# Designing a nanobody against Rpo8

The target is Rpo8, a subunit of DNA-directed RNA polymerase from Thermoprotei; the sequence used may be one domain of it. The binding site spans several strands, mixing hydrophobic and charged side chains, and adjoining loops.

Target sequence: MSIKVGPNNVVYEGVVKNVEKSLIPQVLIVTVESPDIKTTFDIHKMLKNFEVNDRVRITISKVRPNFKEGVDLVMKGYIVSKKVGEGIYKLIISLWGFLLIVESKSDAIYNLFDYMDEIYFKVEVI

Starting nanobody: EVQLVESGGGLVQPGGSLRLSCAASGGTSSTLAMGWFRQAPGKEREFVAAIRVIIGSTAYADSVKGRFTISADNSKNTAYLQMNSLKPEDTAVYYCAKQDRNFGTDWGQGTLVTVSS

Folding the sequences together gives this model.
């Protein structure tokens, strides 16, 4: 699996490792693991179209990506926090109230996005 | 291990107010959410309110919207539930919950709230 970094987006693949219920009703917490990247996000249960062990492709983009309506998960949000510690570069993103956390051992994703950047988050099942 | 200690419960008249606190200890900075649930006698435990502590977003059960406010103090690992305009149907044991990434949900022992004349 490899990360692709462009001027306005990053694209990487991972495996869904966990899906669990949030304290908030109707909301699930999903963990996707990639080489050197851990992605954790909230999703409404009605929008989930993947299961644990599925392979997914994640896009985080400053511009609206192409997507398959009714198939791909796409959410809009903004960068609320950037943190570095213990060799981990962490982005915290609000998807208009839902949480997205991206943790990477590389600064490639971290350096592309700044505080308050508007972004799109897309998840494709592959 | 995470320990959750609720406080602030008690007896209050209809229309009154109470503030519940939930202090977490033994946890890490990986907290995704803290929240409150309640269980009235003979009923299932039900969701009351939750806060995603890092981003501050909140959610409420319809029955408490406009009357209850959840907040958090991350520096103290503490969540609060301000309960205003209390009604007899708010009578229940209130449980604090804390949800951590990769470690599931921890629950407190509960604090009793009784709303009665």
């Amino acid at each position: 699996m490899s990360i692709k970094v462009g001027p306005n987006n990053v694209v990487y693949e991972g495996v869904v490792k966990n899906v669990e219920k949030s304290l908030i009703p109707q909301v699930l917490i999903v963990t996707v693991e990639s080489p050197d990247i851990k992605t954790t996000f909230d999703i409404h249960k009605m929008l989930k179209n993947f299961e644990v062990n599925d392979r997914v492709r994640i896009t985080i983009s400053k511009v609206r990506p192409n997507f398959k309506e009714g198939v791909d998960l796409v959410m809009k949000g903004y960068i609320v926090s950037k943190k570095v510690g213990e060799g981990i570069y962490k982005l915290i993103i609000s998807l208009w109230g839902f949480l997205l956390i991206v943790e990477s051992k590389s600064d490639a994703i971290y350096n592309l996005f700044d505080y308050m950047d508007e972004i799109y988050f897309k998840v494709e099942v592959i | 291990e995470v320990q959750l200690v609720e406080s602030g419960g008690g007896l209050v008249q209809p229309g009154g107010s109470l503030r519940l606190s939930c202090a977490a200890s033994g946890g890490t900075s990986s907290t995704l959410a803290m929240g409150w649930f309640r269980q009235a006698p003979g009923k299932e435990r039900e969701f009351v309110a939750a806060i995603r502590v890092i981003i501050g977003s909140t959610a409420y059960a319809d029955s408490v919207k406009g009357r209850f406010t959840i907040s958090a103090d991350n520096s103290k690992n503490t969540a609060y539930l301000q309960m205003n305009s209390l009604k007899p149907e708010d009578t229940a044991v209130y449980y604090c919950a804390k949800q951590d990434r990769n470690f599931g949900t921890d629950w407190g022992q509960g604090t009793l709230v009784t709303v009665s004349s």

The structures and binding effects described here, however plausible, are computed predictions rather than measurements. Numbering runs sequentially along each chain, not by an antibody scheme. Each candidate is compared with the parent sequence, the best design so far. Mutations are always in the nanobody.

## The L23 loop and neighbouring strands

Q: Nanobody A97, in CDR3, rests against target L23. What does A97L do?

A: It is predicted to impair binding severely, and no reliable complex emerges. Leucine probably needs more room than this spot offers.

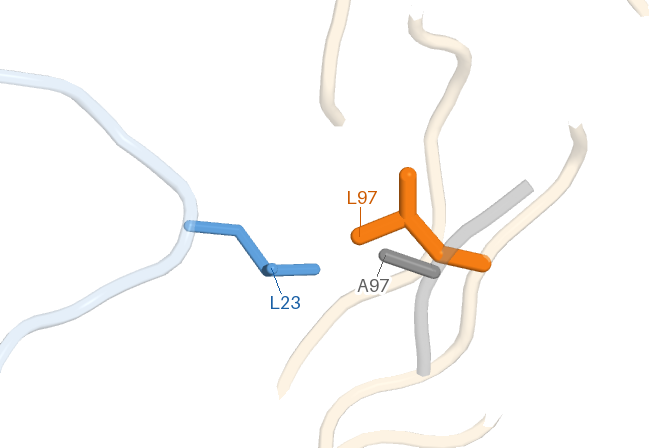
A97L beside target L23, with the old side chain gray, the new one orange and target residues blue. Dashes in these pictures mark polar contacts in a single prediction; the description keeps to bonds found in a majority of the models.

Q: In CDR1, L32 contacts target I29; in CDR2, I54 contacts target I92, and I55 meets target G97 and L99. How does L32V+I54H+I55G fare?

A: The combination is expected to reduce affinity sharply, leaving the binding geometry uncertain. Stripping away hydrophobic surface may be responsible, though no single mutation can be blamed.

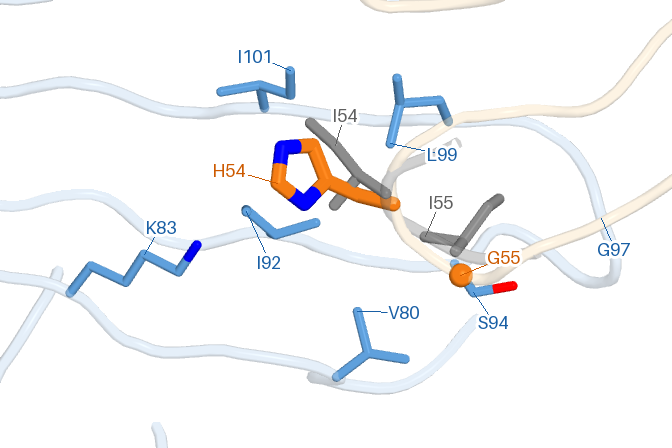
I55G and I54H, overlaid on the parent pose, near target I92, G97 and L99.

Q: G35 in CDR1 grazes target L23. In CDR2, A59 contacts target I24, while R52 forms a salt bridge with target D42, hydrogen-bonds to the G97 backbone and lies against I24, G97 and F98. What follows from G35V+R52T+A59L?

A: It is predicted to impair binding greatly, with no convincing placement on the target. Threonine is probably too short to replace arginine's contacts, and the other mutations may add crowding.

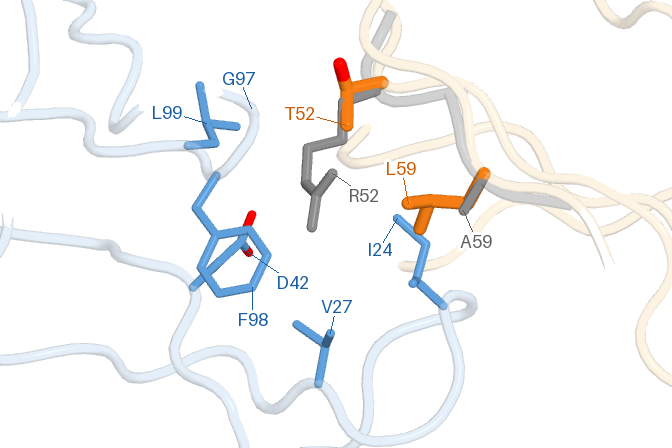
R52T and A59L, overlaid on the parent pose, near target I24, D42 and F98.

Q: L32 touches target I29, while G35 and CDR3's G104 only brush target L23 and E20, respectively. What about L32W+G35F+G104R?

A: These mutations are expected to reduce affinity steeply, and the model settles on no trustworthy arrangement. All add bulk, so crowding is plausible.

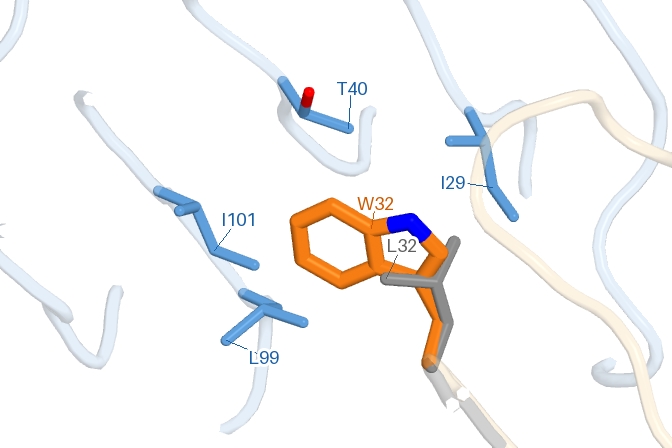
L32W, overlaid on the parent pose, near target I29, T40 and L99.

Q: I55 sits against target G97 and L99. What is the effect of I55Y?

A: This mutation alone is predicted to impair binding heavily. No dependable complex forms, perhaps because a long aromatic side chain fits poorly where compact isoleucine sat.

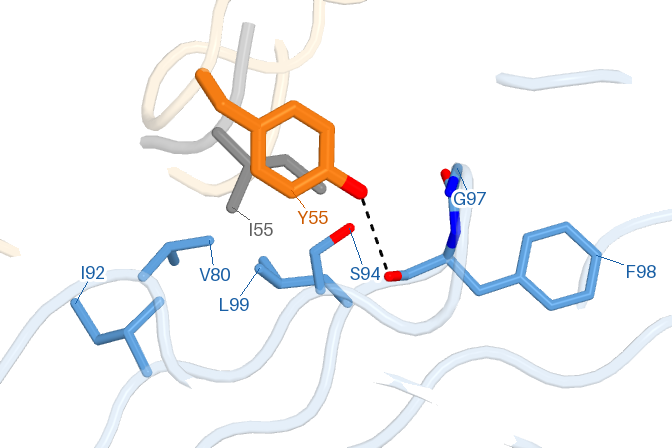
I55Y near target V80, S94, G97 and L99.

## The surface around I29, D42 and G97

Q: L32 lies against target I29. How does L32R compare?

A: L32R is predicted to improve binding and joins the parent sequence. R32 keeps the I29 contact, adds target L99 and forms a salt bridge with target D42. Arginine likely suits this mixed surface because its hydrocarbon stem covers nonpolar residues while its charged tip reaches the acid.

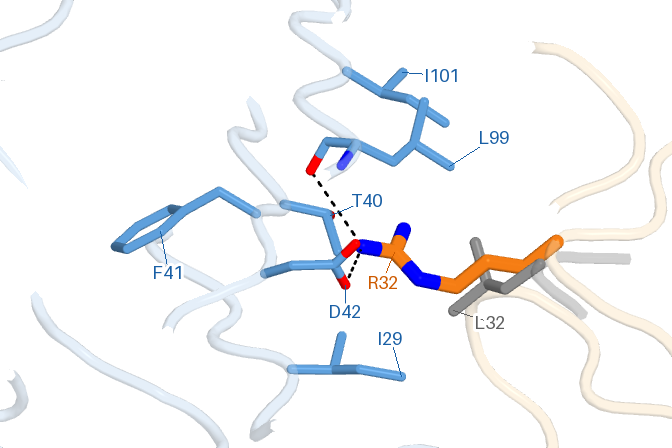
L32R near target I29, D42 and L99.

Q: R32 and R52 both pair with target D42, and S57 in CDR2 hydrogen-bonds to the target's G97 backbone. What happens with R32K+R52D+S57P?

A: The set is expected to reduce affinity drastically, and its docking is unreliable. Aspartate could repel D42, and proline lacks serine's hydrogen-bond donors, but their effects cannot be separated.

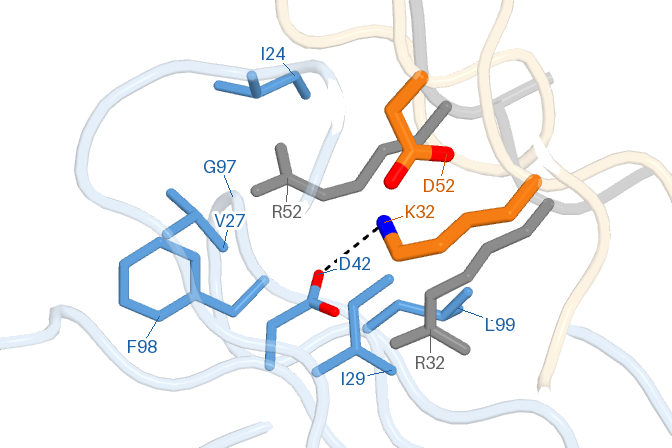
R32K and R52D near target I24, I29 and D42.

Q: G35 skims target L23, A50 in CDR2 contacts target I24, and S57 bonds to target G97. How does G35N+A50G+S57N do?

A: It is predicted to impair binding substantially, yielding no credible complex. Altered side-chain sizes may spoil the close fit around these target loops.

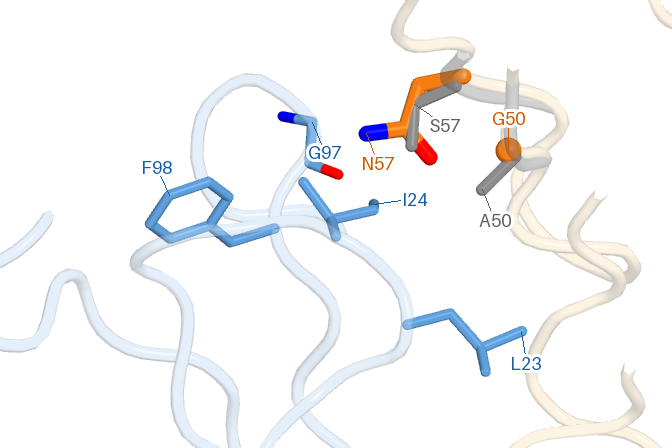
S57N and A50G, overlaid on the parent pose, near target I24 and G97.

## CDR3 and CDR2 along the target's loops

Q: T105, in CDR3, contacts target L23. What does T105I bring?

A: It is expected to enhance affinity and is carried forward. I105 still meets L23, and replacing a hydroxyl with hydrocarbon probably suits that leucine better. Elsewhere, nanobody F103 gains contact with target T40, while nanobody R101 loses target I101.

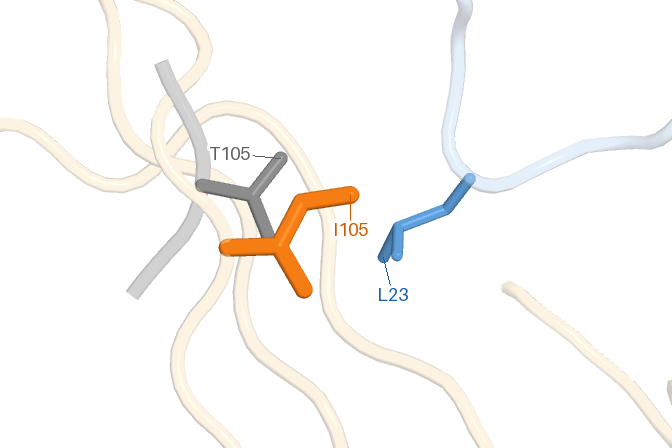
T105I beside target L23.

Q: R52 pairs with target D42, bonds to the G97 backbone and touches I24 and F98. What comes of R52Y?

A: It is predicted to leave binding about the same, so the parent sequence stays. Y52 hydrogen-bonds to target S22 and D42 and lies against I24, D42 and L99. These interactions may offset the lost salt bridge and backbone bond, along with the contacts that nanobody A50 and I54 lose with target I24 and L99, respectively.

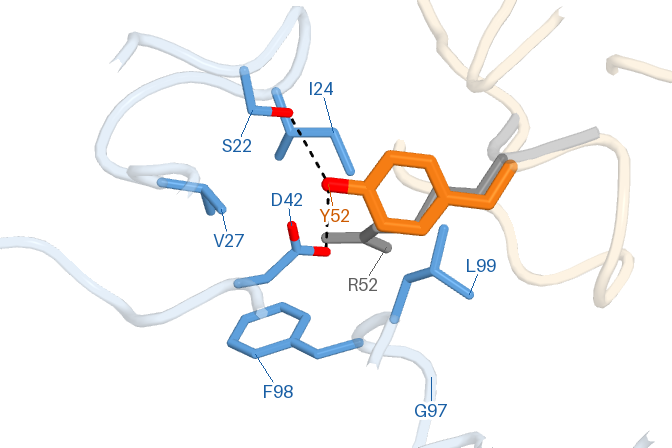
R52Y near target S22, I24, D42 and L99.

Q: A33 in CDR1 scarcely reaches target L23, R52 pairs with target D42, and I54 contacts target I92 and L99. How does A33T+R52Y+I54E fare?

A: Together they are predicted to improve binding, and all enter the parent sequence. T33 settles against L23. Y52 hydrogen-bonds to D42 and covers target I24, F98 and L99. E54 retains I92 and forms a salt bridge with target K83, although nanobody I55 loses target G97. Since R52Y alone makes little difference, the gain plausibly involves T33, E54 or their interplay with tyrosine.

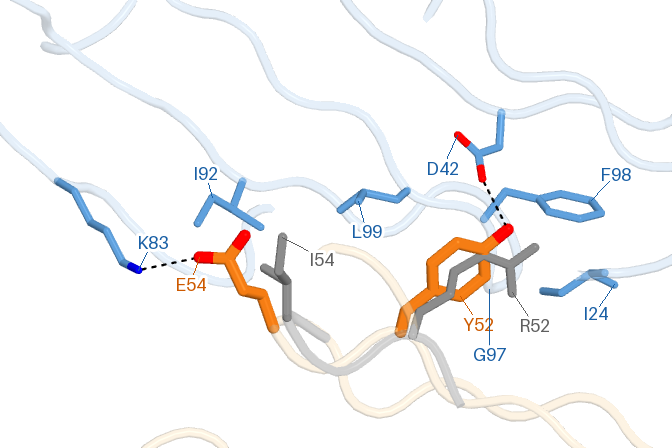
R52Y and I54E near target D42, K83, I92 and F98.

Q: R32 and Y52 both engage target D42 and L99, while S57 bonds to target G97. What does R32K+Y52A+S57A do?

A: Expected to reduce affinity markedly, it is set aside. Neither K32 nor A52 holds a stable contact, and A57 touches G97 without the hydrogen bond. The nanobody shifts, picking up other contacts while its A50 and A59 leave target I24. Losing several polar anchors together probably explains the movement.

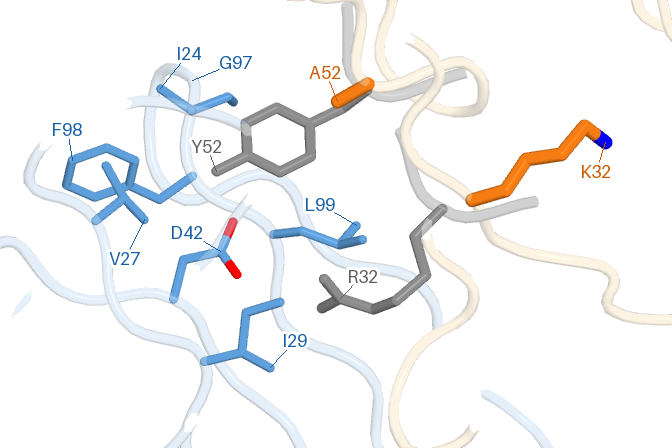
Y52A and R32K near target I24, I29, D42 and L99.

Q: S57 nestles against target G97 and bonds to its backbone. What is the result of S57R?

A: It is predicted to impair binding strongly. R57 still touches G97, but the hydrogen bond disappears. Serine's short side chain seems to place its hydroxyl where arginine cannot offer a substitute.

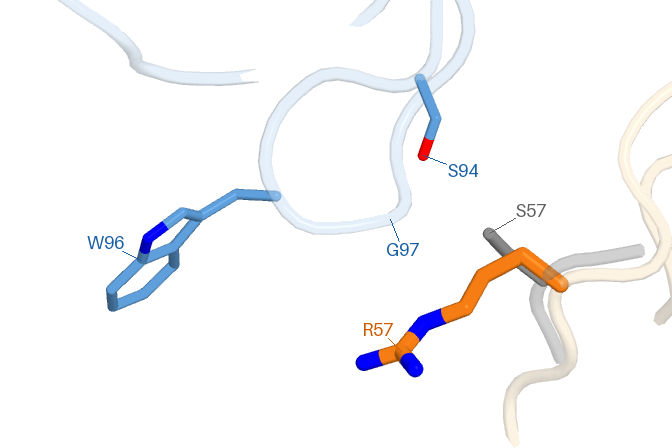
S57R near target S94, W96 and G97.

## The strand surface beneath CDR1 and CDR3

Q: F103, in CDR3, covers target E20, I29 and T40. How does F103L compare?

A: Affinity is expected to stay roughly unchanged, and the parent keeps phenylalanine. L103 retains E20 and I29 but loses T40, suggesting that a smaller hydrophobic side chain does much the same job.

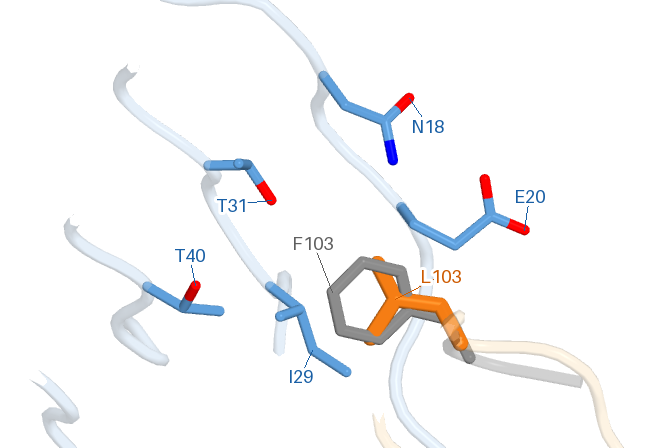
F103L near target E20, I29 and T40.

Q: R32 pairs with target D42, and F103 covers target E20, I29 and T40. R101 in CDR3 pairs with target E103 but lies near the like-charged K38. What about R32L+R101S+F103D?

A: The combination is predicted to impair binding. L32 touches target I29 and L99, S101 only brushes E20 and T40, and D103 has no lasting contact. Nanobody Q99 gains I29, but this apparently cannot make up for the lost salt bridges and aromatic packing.

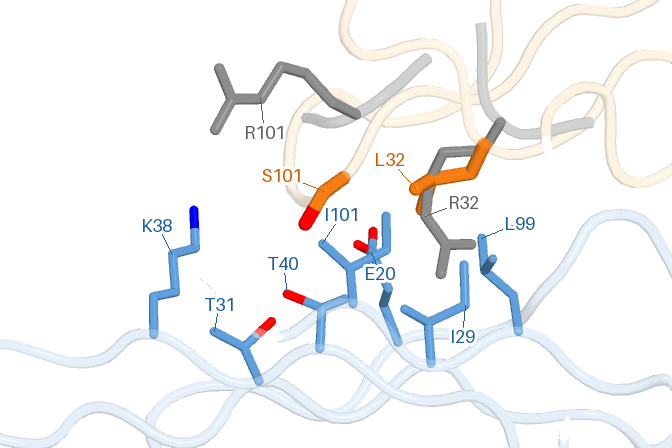
R32L and R101S near target I29, K38, T40 and L99.

Q: R32 contacts target I29 and L99 and pairs with D42. What does R32L do alone?

A: The reversal is expected to reduce affinity. L32 makes no persistent contact, and nanobody F103 also loses target E20, I29 and T40. Arginine may therefore help seat CDR3 as well as supply a salt bridge.

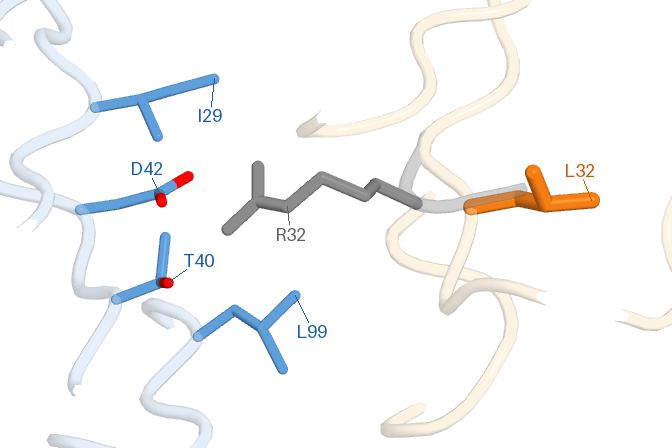
R32L near target I29, D42 and L99.

## The loops at I24 and G97

Q: A50 contacts target I24, S57 bonds to target G97, and I105 meets target L23. How does A50P+S57I+I105T fare?

A: It is predicted to impair binding severely, with no reliable binding geometry. Proline may distort the nanobody's strand, isoleucine lacks serine's hydroxyl, and threonine undoes an earlier gain; any could contribute.

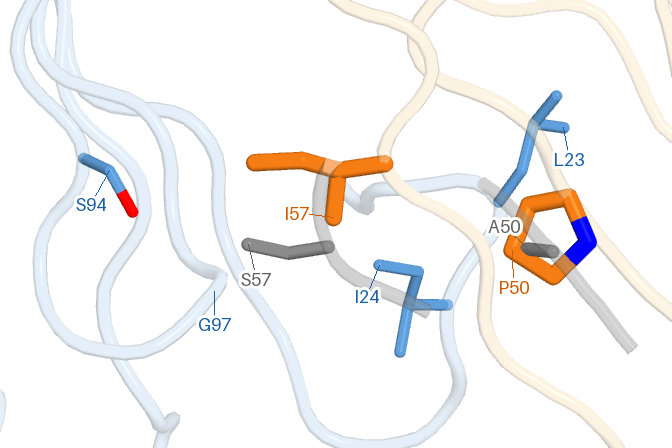
S57I and A50P near target I24, S94 and G97.

Q: S57 hydrogen-bonds to the target's G97 backbone. What happens with S57Q?

A: It is expected to reduce affinity, though less than S57R. Q57 keeps contact with G97 but loses the bond. Polarity alone appears insufficient without the appropriate side-chain length.

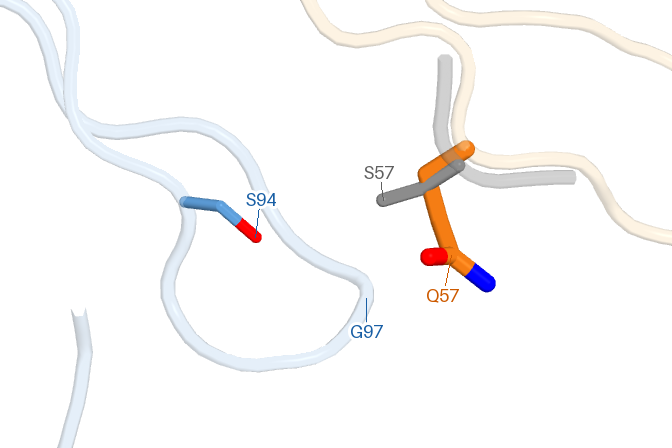
S57Q near target S94 and G97.

## The whole interface

The best design carries L32R+A33T+R52Y+I54E+T105I. It is predicted to improve binding greatly over the starting nanobody, and its interface is modelled with confidence.

Final nanobody: EVQLVESGGGLVQPGGSLRLSCAASGGTSSTRTMGWFRQAPGKEREFVAAIYVEIGSTAYADSVKGRFTISADNSKNTAYLQMNSLKPEDTAVYYCAKQDRNFGIDWGQGTLVTVSS

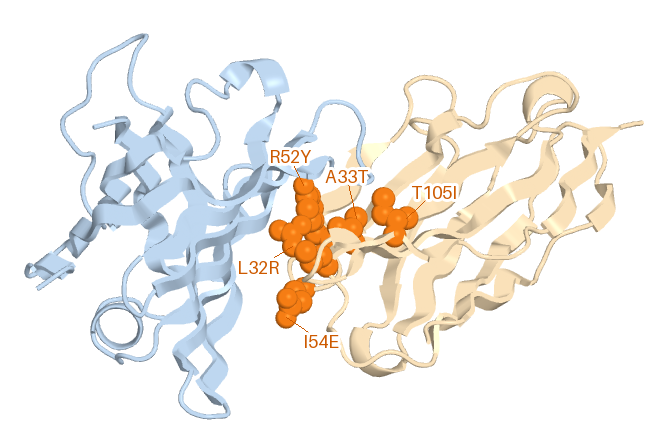
The final complex, with the target pale blue, the nanobody pale orange and side chains that differ from the start shown as orange spheres.

The predictions favor a snug, largely nonpolar cradle for target L23, I24 and P25. Nanobody T33, F37, A97 and I105 surround L23, while F47, A50 and A59 meet I24. Nanobody Q99 hydrogen-bonds to the backbone of target K21 and L23, although its importance is untested.

On the strands, the predictions favor side chains that combine packing with polar interactions. Arginine at nanobody position 32 reaches target D42, as does tyrosine or arginine at 52. Glutamate at 54 pairs with target K83, and arginine at 101 with target E103, though neither is tested alone. Hydrophobic residues suit nanobody positions 55 and 103: isoleucine at the former, phenylalanine or leucine at the latter. Position 57 favors serine, bonded to the target's G97 backbone.

The predictions argue against leucine at nanobody position 97, tyrosine at 55, longer side chains at 57 and giving up the arginine at 32. Replacing nanobody G35 also fares poorly, but only in combinations, so that caution is less certain.